The target is the multicopper oxidase mco from Bacillota.

Target sequence: MLQEFKVDGLPMGVVKKGKYDIDPHAHDFNFFTMNGRCFPFVTPLEVNCGDTVRVRLGNAMENGHPIHIHGHQFYVSALDGNIIRPCNRMKKNTIYVASGETSDVEFLANNPGIWPFHCHIPHHMTNNMTDPTGGMFTTIVYK

Starting nanobody, numbered sequentially along the chain: DVQLQASGGGSVQAGGSLRLSCVASQNLSPNYVMGWYRQVPGSQRERVALIGFGTTIYAGSVEGRFTISRDNAKNSIYLQMNNLKPEDSAVYYCRAYDYRDYWGQGTQVTVSS

Predicted starting complex, target first:
């Protein structure tokens, strides 16, 4: 689940522990999440070598997100819950998930290691423009 | 190109400790995953530990005994090996990868019973 928020009360480039209000009318989002969490607190994709892994990407917010995989390629297996026949599946390394849409992607876990899986928009990989990496970012981790 | 220099191997009695170091010849970006592999003659190289993106992973046989760490300012990774067993005897290789894949020359670890 891909989401974005405008967190009030934080200067740009500052991340501080606390409780903050969300501005529901803002379009200048400063936090970008997977399943309601920012990296490094996003749950990693834990896989075993030889797995076929299906990831369902849902975009709940207004910006589209180009979701990019490292070390692998995936097939697009469903769009908005509509299964694509195997012979018609596109092989890609990035899928643009538009506002209100879902995309299912499937990859073969054939490359043991630690690999990024993230939105390819640079400021979506930050926490309120901080450095280092944050936001709509997770990892594929082989057990 | 990047050169990786592994050091810190040696001979130790079972139950002992060693610390391996691996230094990169140039500054590696945080996007590199780095780690240690080991090989016994006649066997395939096996993963021991990896570190990257705030995550560490260990082979089950070393978990709880070995600790990987990274010092970006020194372009280095370390492997602290505690409670060593004869089964840990191998050549230890360091690795760094993103789209490119670099390996060190290795350092011998020998654990006697």
């Amino acid at each position: 689940m891909l989401q974005e928020f405008k967190v009030d009360g934080l200067p740009m480039g500052v991340v501080k522990k606390g409780k903050y209000d969300i501005d529901p009318h803002a379009h200048d989002f400063n936090f970008f999440t997977m399943n309601g969490r920012c990296f490094p607190f996003v749950t990693p994709l834990e896989v075993n070598c030889g797995d076929t892994v299906r990831v369902r990407l849902g975009n709940a917010m207004e910006n589209g997100h180009p979701i990019h995989i490292h070390g692998h390629q995936f097939y697009v297996s469903a769009l908005d819950g509509n299964i694509i026949r195997p012979c018609n599946r596109m092989k890609k390394n990035t899928i643009y998930v538009a506002s209100g849409e879902t995309s299912d992607v499937e990859f073969l876990a054939n490359n043991p290691g630690i690999w990024p899986f993230h939105c390819h928009i640079p400021h979506h990989m930050t926490n309120n423009m901080t450095d280092p990496t944050g936001g709509m970012f997770t990892t594929i981790v082989y057990k | 190109d990047v050169q990786l220099q592994a050091s810190g191997g040696g001979s130790v009695q079972a139950g002992g400790s060693l610390r391996l170091s691996c230094v990169a010849s140039q500054n590696l970006s945080p996007n590199y995953v780095m780690g240690w592999y080991r090989q016994v003659p006649g066997s395939q190289r096996e993963r021991v530990a990896l570190i990257g993106f705030g995550t560490t992973i260990y082979a089950g046989s070393v978990e709880g005994r070995f600790t990987i760490s990274r010092d970006n300012a020194k372009n280095s990774i370390y492997l602290q090996m505690n409670n060593l067993k004869p089964e840990d005897s191998a050549v230890y290789y360091c690795r760094a990868y993103d789209y490119r894949d670099y390996w060190g020359q290795g350092t011998q670890v020998t654990v006697s019973s």

All structures and binding outcomes reported here are computed, not measured.

## Design 1: Tyr97→His

The binder bearing Tyr97→His is predicted to fall far short of the parent sequence. In the parent, Tyr97 of CDR3 hydrogen-bonds to the backbone of target Ile114 and packs against target Trp115. With histidine, no reliable pose emerges, possibly because the shorter side chain cannot make the same bond.

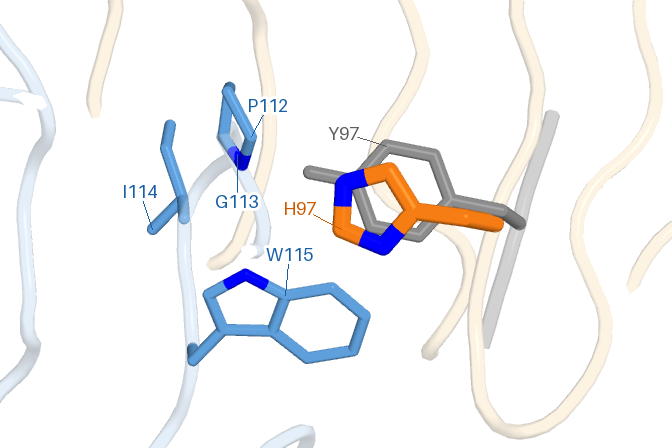
Tyr97→His beside target Ile114 and Trp115, with the old side chain gray, the new one orange and target residues blue. Each close-up shows one of several predicted models, with close polar atoms joined by dashes; the discussion ignores those that don't recur across predictions.

## Design 2: Tyr97→Phe

The predicted outcome of Tyr97→Phe for target engagement is a large loss. Phenylalanine keeps the ring and lacks only the hydroxyl, yet the complex has no well-defined arrangement. This suggests that the hydroxyl supplies the bond to target Ile114, and that a ring alone is insufficient.

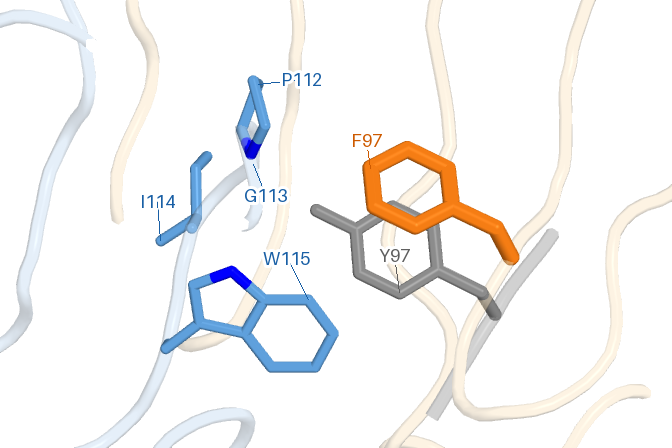
Tyr97→Phe with target Ile114 and Trp115.

## Design 3: Val33→Glu

With Val33→Glu applied, predicted binding is sharply reduced. Val33 of CDR1 rests against target Ile114, whereas the glutamate variant has no dependable placement. Burying a charge against this hydrophobic side chain is probably costly.

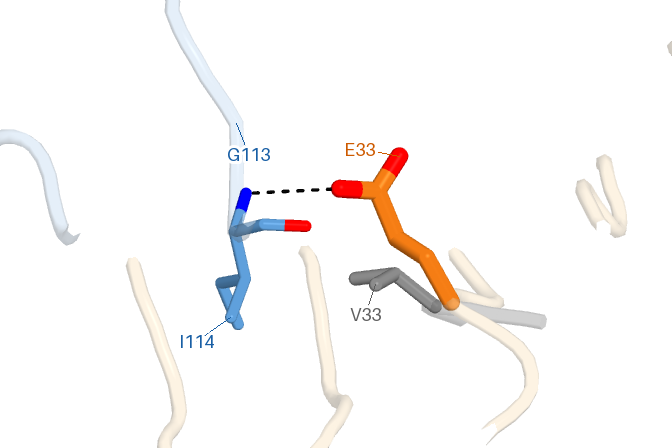
Val33→Glu with target Gly113 and Ile114.

## Design 4: Thr55→Ser

The Thr55→Ser edit seems to help predicted binding. Thr55 of CDR2 packs against target Ile114 and Val141, while serine only grazes these residues and target Thr139. Lighter contact does not itself explain the gain, although losing a methyl group may let the loop settle more easily. Ser55 joins the parent sequence.

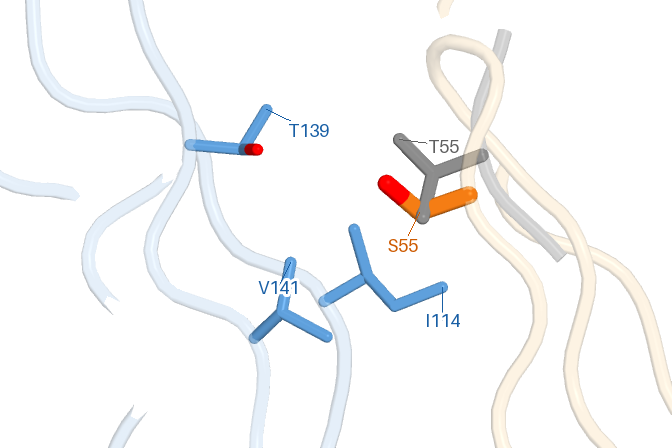
Thr55→Ser with target Ile114, Thr139 and Val141.

## Design 5: Tyr97→Glu

The binder bearing Tyr97→Glu is predicted to underperform the parent sequence. Glutamate loses the hydrogen bond to target Ile114 and only brushes target Trp115, consistent with a need for both tyrosine's hydroxyl and its ring. The contacts do not explain why this loss is milder than those with histidine or phenylalanine, which were tested on the earlier parent.

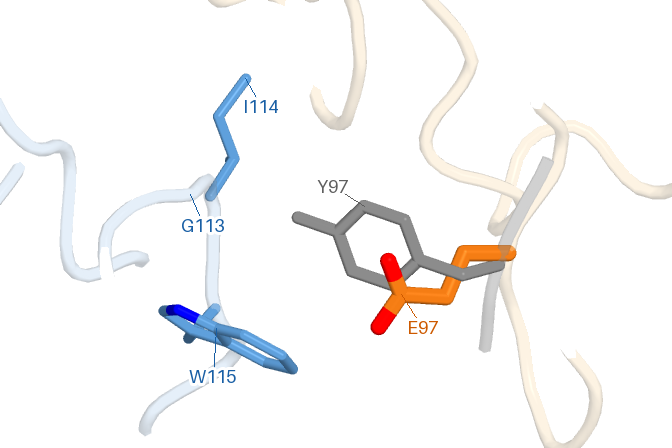
Tyr97→Glu with target Gly113, Ile114 and Trp115.

## Design 6: Ile57→Lys

For Ile57→Lys, the computed outcome is a large loss of engagement. Ile57 of CDR2 lies against target Gly113 and Ile114. Lysine leaves both and makes only glancing contact with target Val141, Tyr142 and Lys143. The long side chain may fit poorly, and its charge may be unwelcome near Lys143.

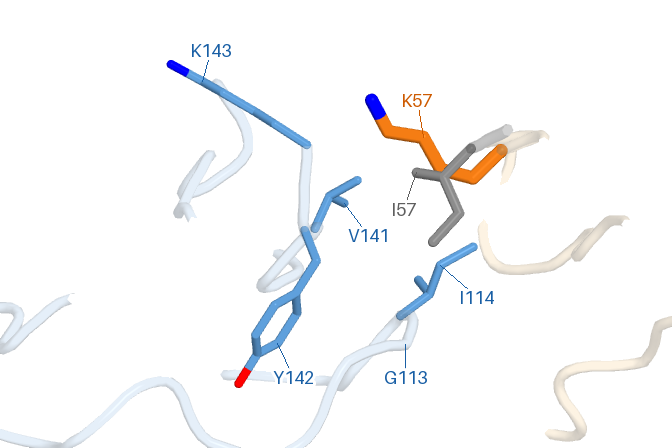
Ile57→Lys with target Gly113, Ile114, Val141, Tyr142 and Lys143.

## Design 7: Phe53→Arg

With Phe53→Arg applied, binding is expected to be much weaker. Phe53 of CDR2 covers target Pro116, Phe137 and Thr139, and arginine leaves the pose uncertain. A flexible, charged side chain is probably a poor substitute for a flat ring on this largely nonpolar patch.

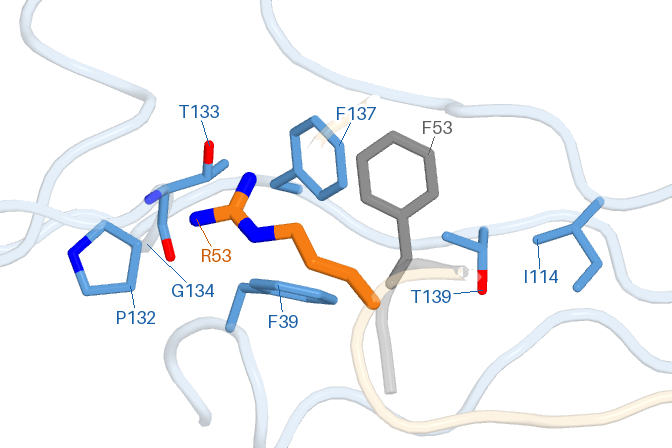
Phe53→Arg, laid onto the earlier design's pose, with target residues including Phe39, Phe137 and Thr139.

## Design 8: Tyr99→Asn

The Tyr99→Asn edit seems to do little to predicted binding. Neither side chain holds a consistent target contact at this CDR3 position, which probably explains the tolerance. The parent sequence keeps Tyr99.

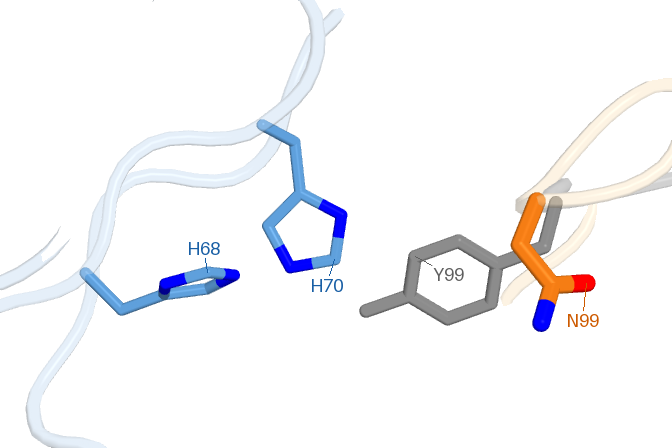
Tyr99→Asn with target His68 and His70.

## Design 9: Leu50→Thr

The binder bearing Leu50→Thr is predicted to bind less well than the parent sequence. Leu50 of CDR2 packs against target Gly113, while threonine meets target Ile114 instead. Binder Ile57 also leaves Gly113, gaining contact with target Val141 and Tyr142. The new contacts apparently do not compensate, and leucine's longer, nonpolar side chain may cover the Gly113 loop better.

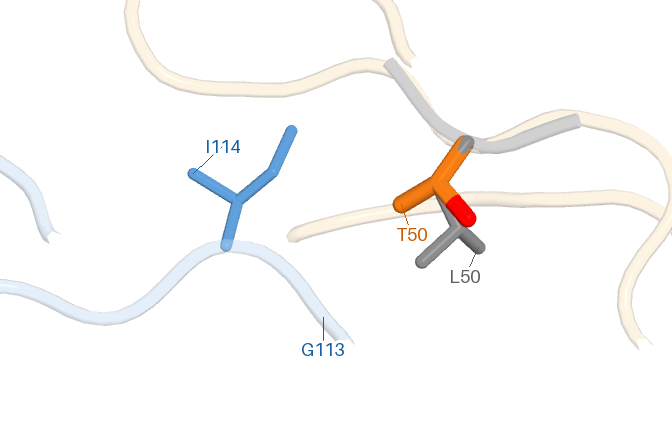
Leu50→Thr with target Gly113 and Ile114.

## Design 10: Gly52→Thr

The modelled outcome of Gly52→Thr is a steep loss of engagement. Gly52 of CDR2 just reaches target Ile114, and threonine here yields no credible pose. A side chain may crowd Ile114 or disturb a loop shape that depends on glycine.

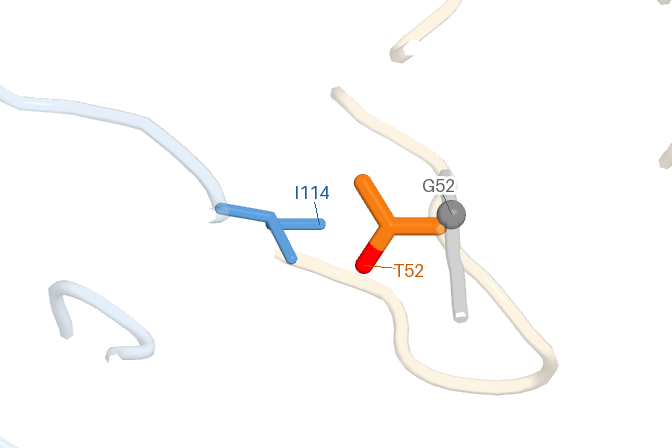
Gly52→Thr, laid onto the earlier design's pose, with target Ile114.

## Design 11: Gly52→Ala

With Gly52→Ala applied, predicted binding is greatly reduced. Alanine turns glycine's faint contact with target Ile114 into firm packing, so added contact is not necessarily a benefit. Even a methyl group may strain the loop or displace its neighbors.

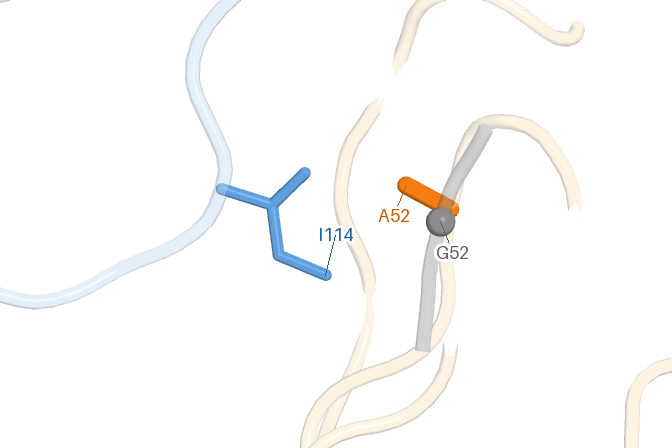
Gly52→Ala with target Ile114.

## Design 12: Ile57→Ser

The Ile57→Ser edit appears to help predicted binding. Serine gives up target Gly113, stays against target Ile114 and adds a hydrogen bond to the backbone of target Tyr142. Elsewhere, binder Asn31 of CDR1 gains a hydrogen bond to target Thr133. Binder Arg47, in the framework, now packs against target Pro112 and also bonds to the Tyr142 backbone.

A small polar residue probably suits the exposed backbone of this strand and lets the surrounding surfaces close together. Ser57 joins Ser55 in the parent sequence.

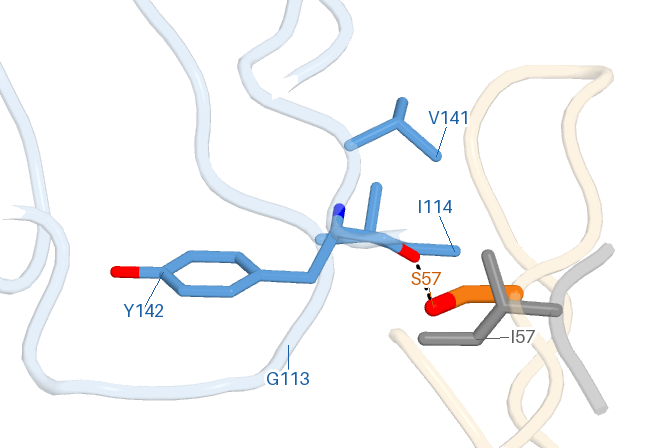
Ile57→Ser with target Gly113, Ile114, Val141 and Tyr142.

## Design 13: Gly52→Trp

The binder bearing Gly52→Trp is predicted to perform far below the parent sequence. Glycine's light touch on target Ile114 gives way to an unresolved pose. Since alanine, threonine and tryptophan all cause large losses, the position probably requires glycine's minimal size or backbone freedom.

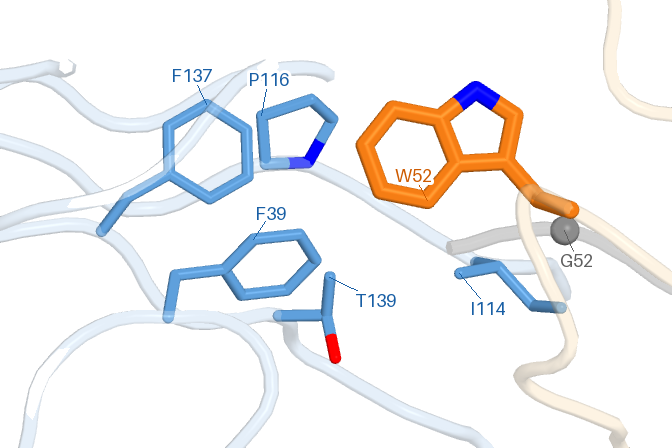
Gly52→Trp with target Phe39, Ile114, Pro116, Phe137 and Thr139.

## Design 14: Phe53→Val

For Phe53→Val, the predicted result is a large loss of engagement. In the current parent, Phe53 contacts target Phe39 as well as Pro116, Phe137 and Thr139. Valine gives no reliable pose despite being hydrophobic. Together with the arginine result, this suggests that the patch needs a broad nonpolar surface.

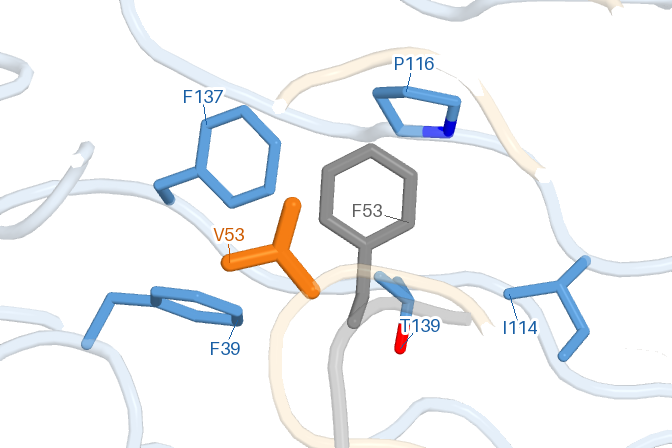
Phe53→Val with target Phe39, Pro116, Phe137 and Thr139.

## Design 15: Thr56→Val

With Thr56→Val applied, binding is expected to be roughly maintained. These similarly shaped side chains both skim target Ile114 and Val141 from CDR2, so the hydroxyl probably contributes little. The parent sequence keeps Thr56.

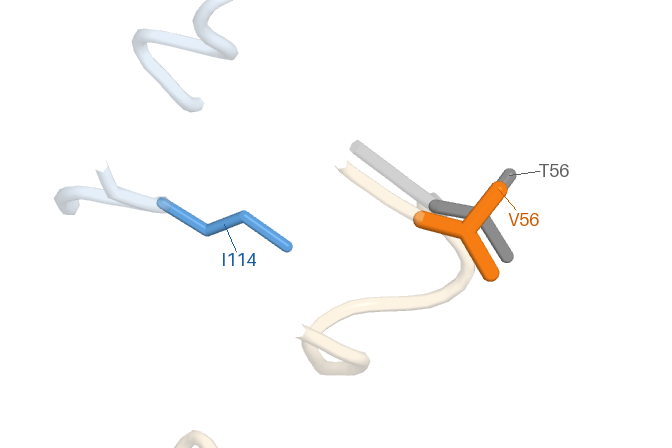
Thr56→Val with target Ile114.

## Design 16: Ser57→Phe

The Ser57→Phe edit seems to hurt predicted binding severely. Phenylalanine packs against target Pro112 and Tyr142 but loses serine's contact with target Ile114 and its bond to the Tyr142 backbone. Binder Arg47 trades its bonds to the backbone of target Tyr142 and Lys143 for bonds to target Asn111 and the Pro112 backbone. Binder Leu50 also loses contact with Ile114. As with lysine, bulk at this position probably disrupts the close fit that serine allows.

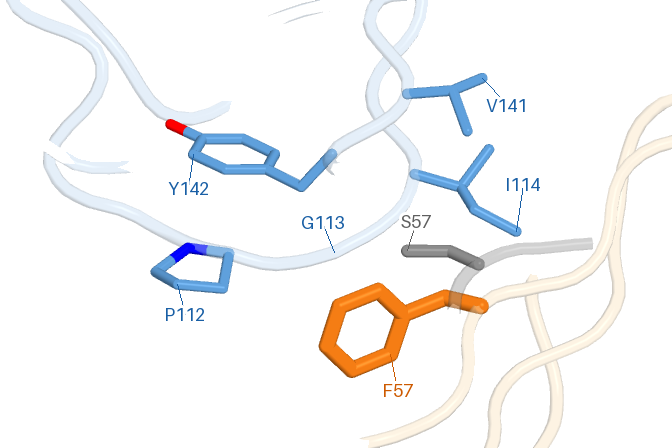
Ser57→Phe with target Pro112, Ile114, Val141 and Tyr142.

## The final design

The best design is Design 12, which carries Thr55→Ser/Ile57→Ser. It is predicted to bind far better than the starting nanobody, with moderate confidence in the modelled interface.

Final sequence: DVQLQASGGGSVQAGGSLRLSCVASQNLSPNYVMGWYRQVPGSQRERVALIGFGSTSYAGSVEGRFTISRDNAKNSIYLQMNNLKPEDSAVYYCRAYDYRDYWGQGTQVTVSS

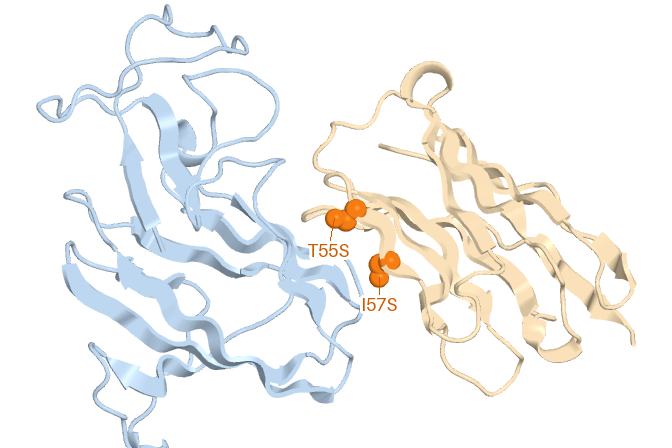
The whole final complex, with the target pale blue, the binder pale orange and the side chains that differ from the start as orange spheres.

## What the target favors

The predictions favor a close fit around target Ile114, which binder Val33, Leu50, Ser57 and Tyr97 all contact. Tyrosine is preferred at binder position 97, where it bonds to the Ile114 backbone and packs against target Trp115. Phenylalanine at 53 suits the patch formed by target Phe39, Pro116, Phe137 and Thr139. Nonpolar residues are favored at binder positions 33 and 50, although only one alternative was tested at each.

Elsewhere in CDR2, the predictions favor small residues: glycine at 52, serine at 55 against target Val141, and serine at 57 bonding to the target Tyr142 backbone. Binder Arg47 and Asn31 add modelled hydrogen bonds, but neither was edited. Binder positions 56 and 99 each tolerate the one substitution tried, although Tyr99 does rest against target His70 in the final model.

The predictions disfavor any side chain at binder position 52, long or bulky residues at 57, loss of the ring at 53 or the hydroxyl at 97, and charged replacements at 33, 53, 57 or 97.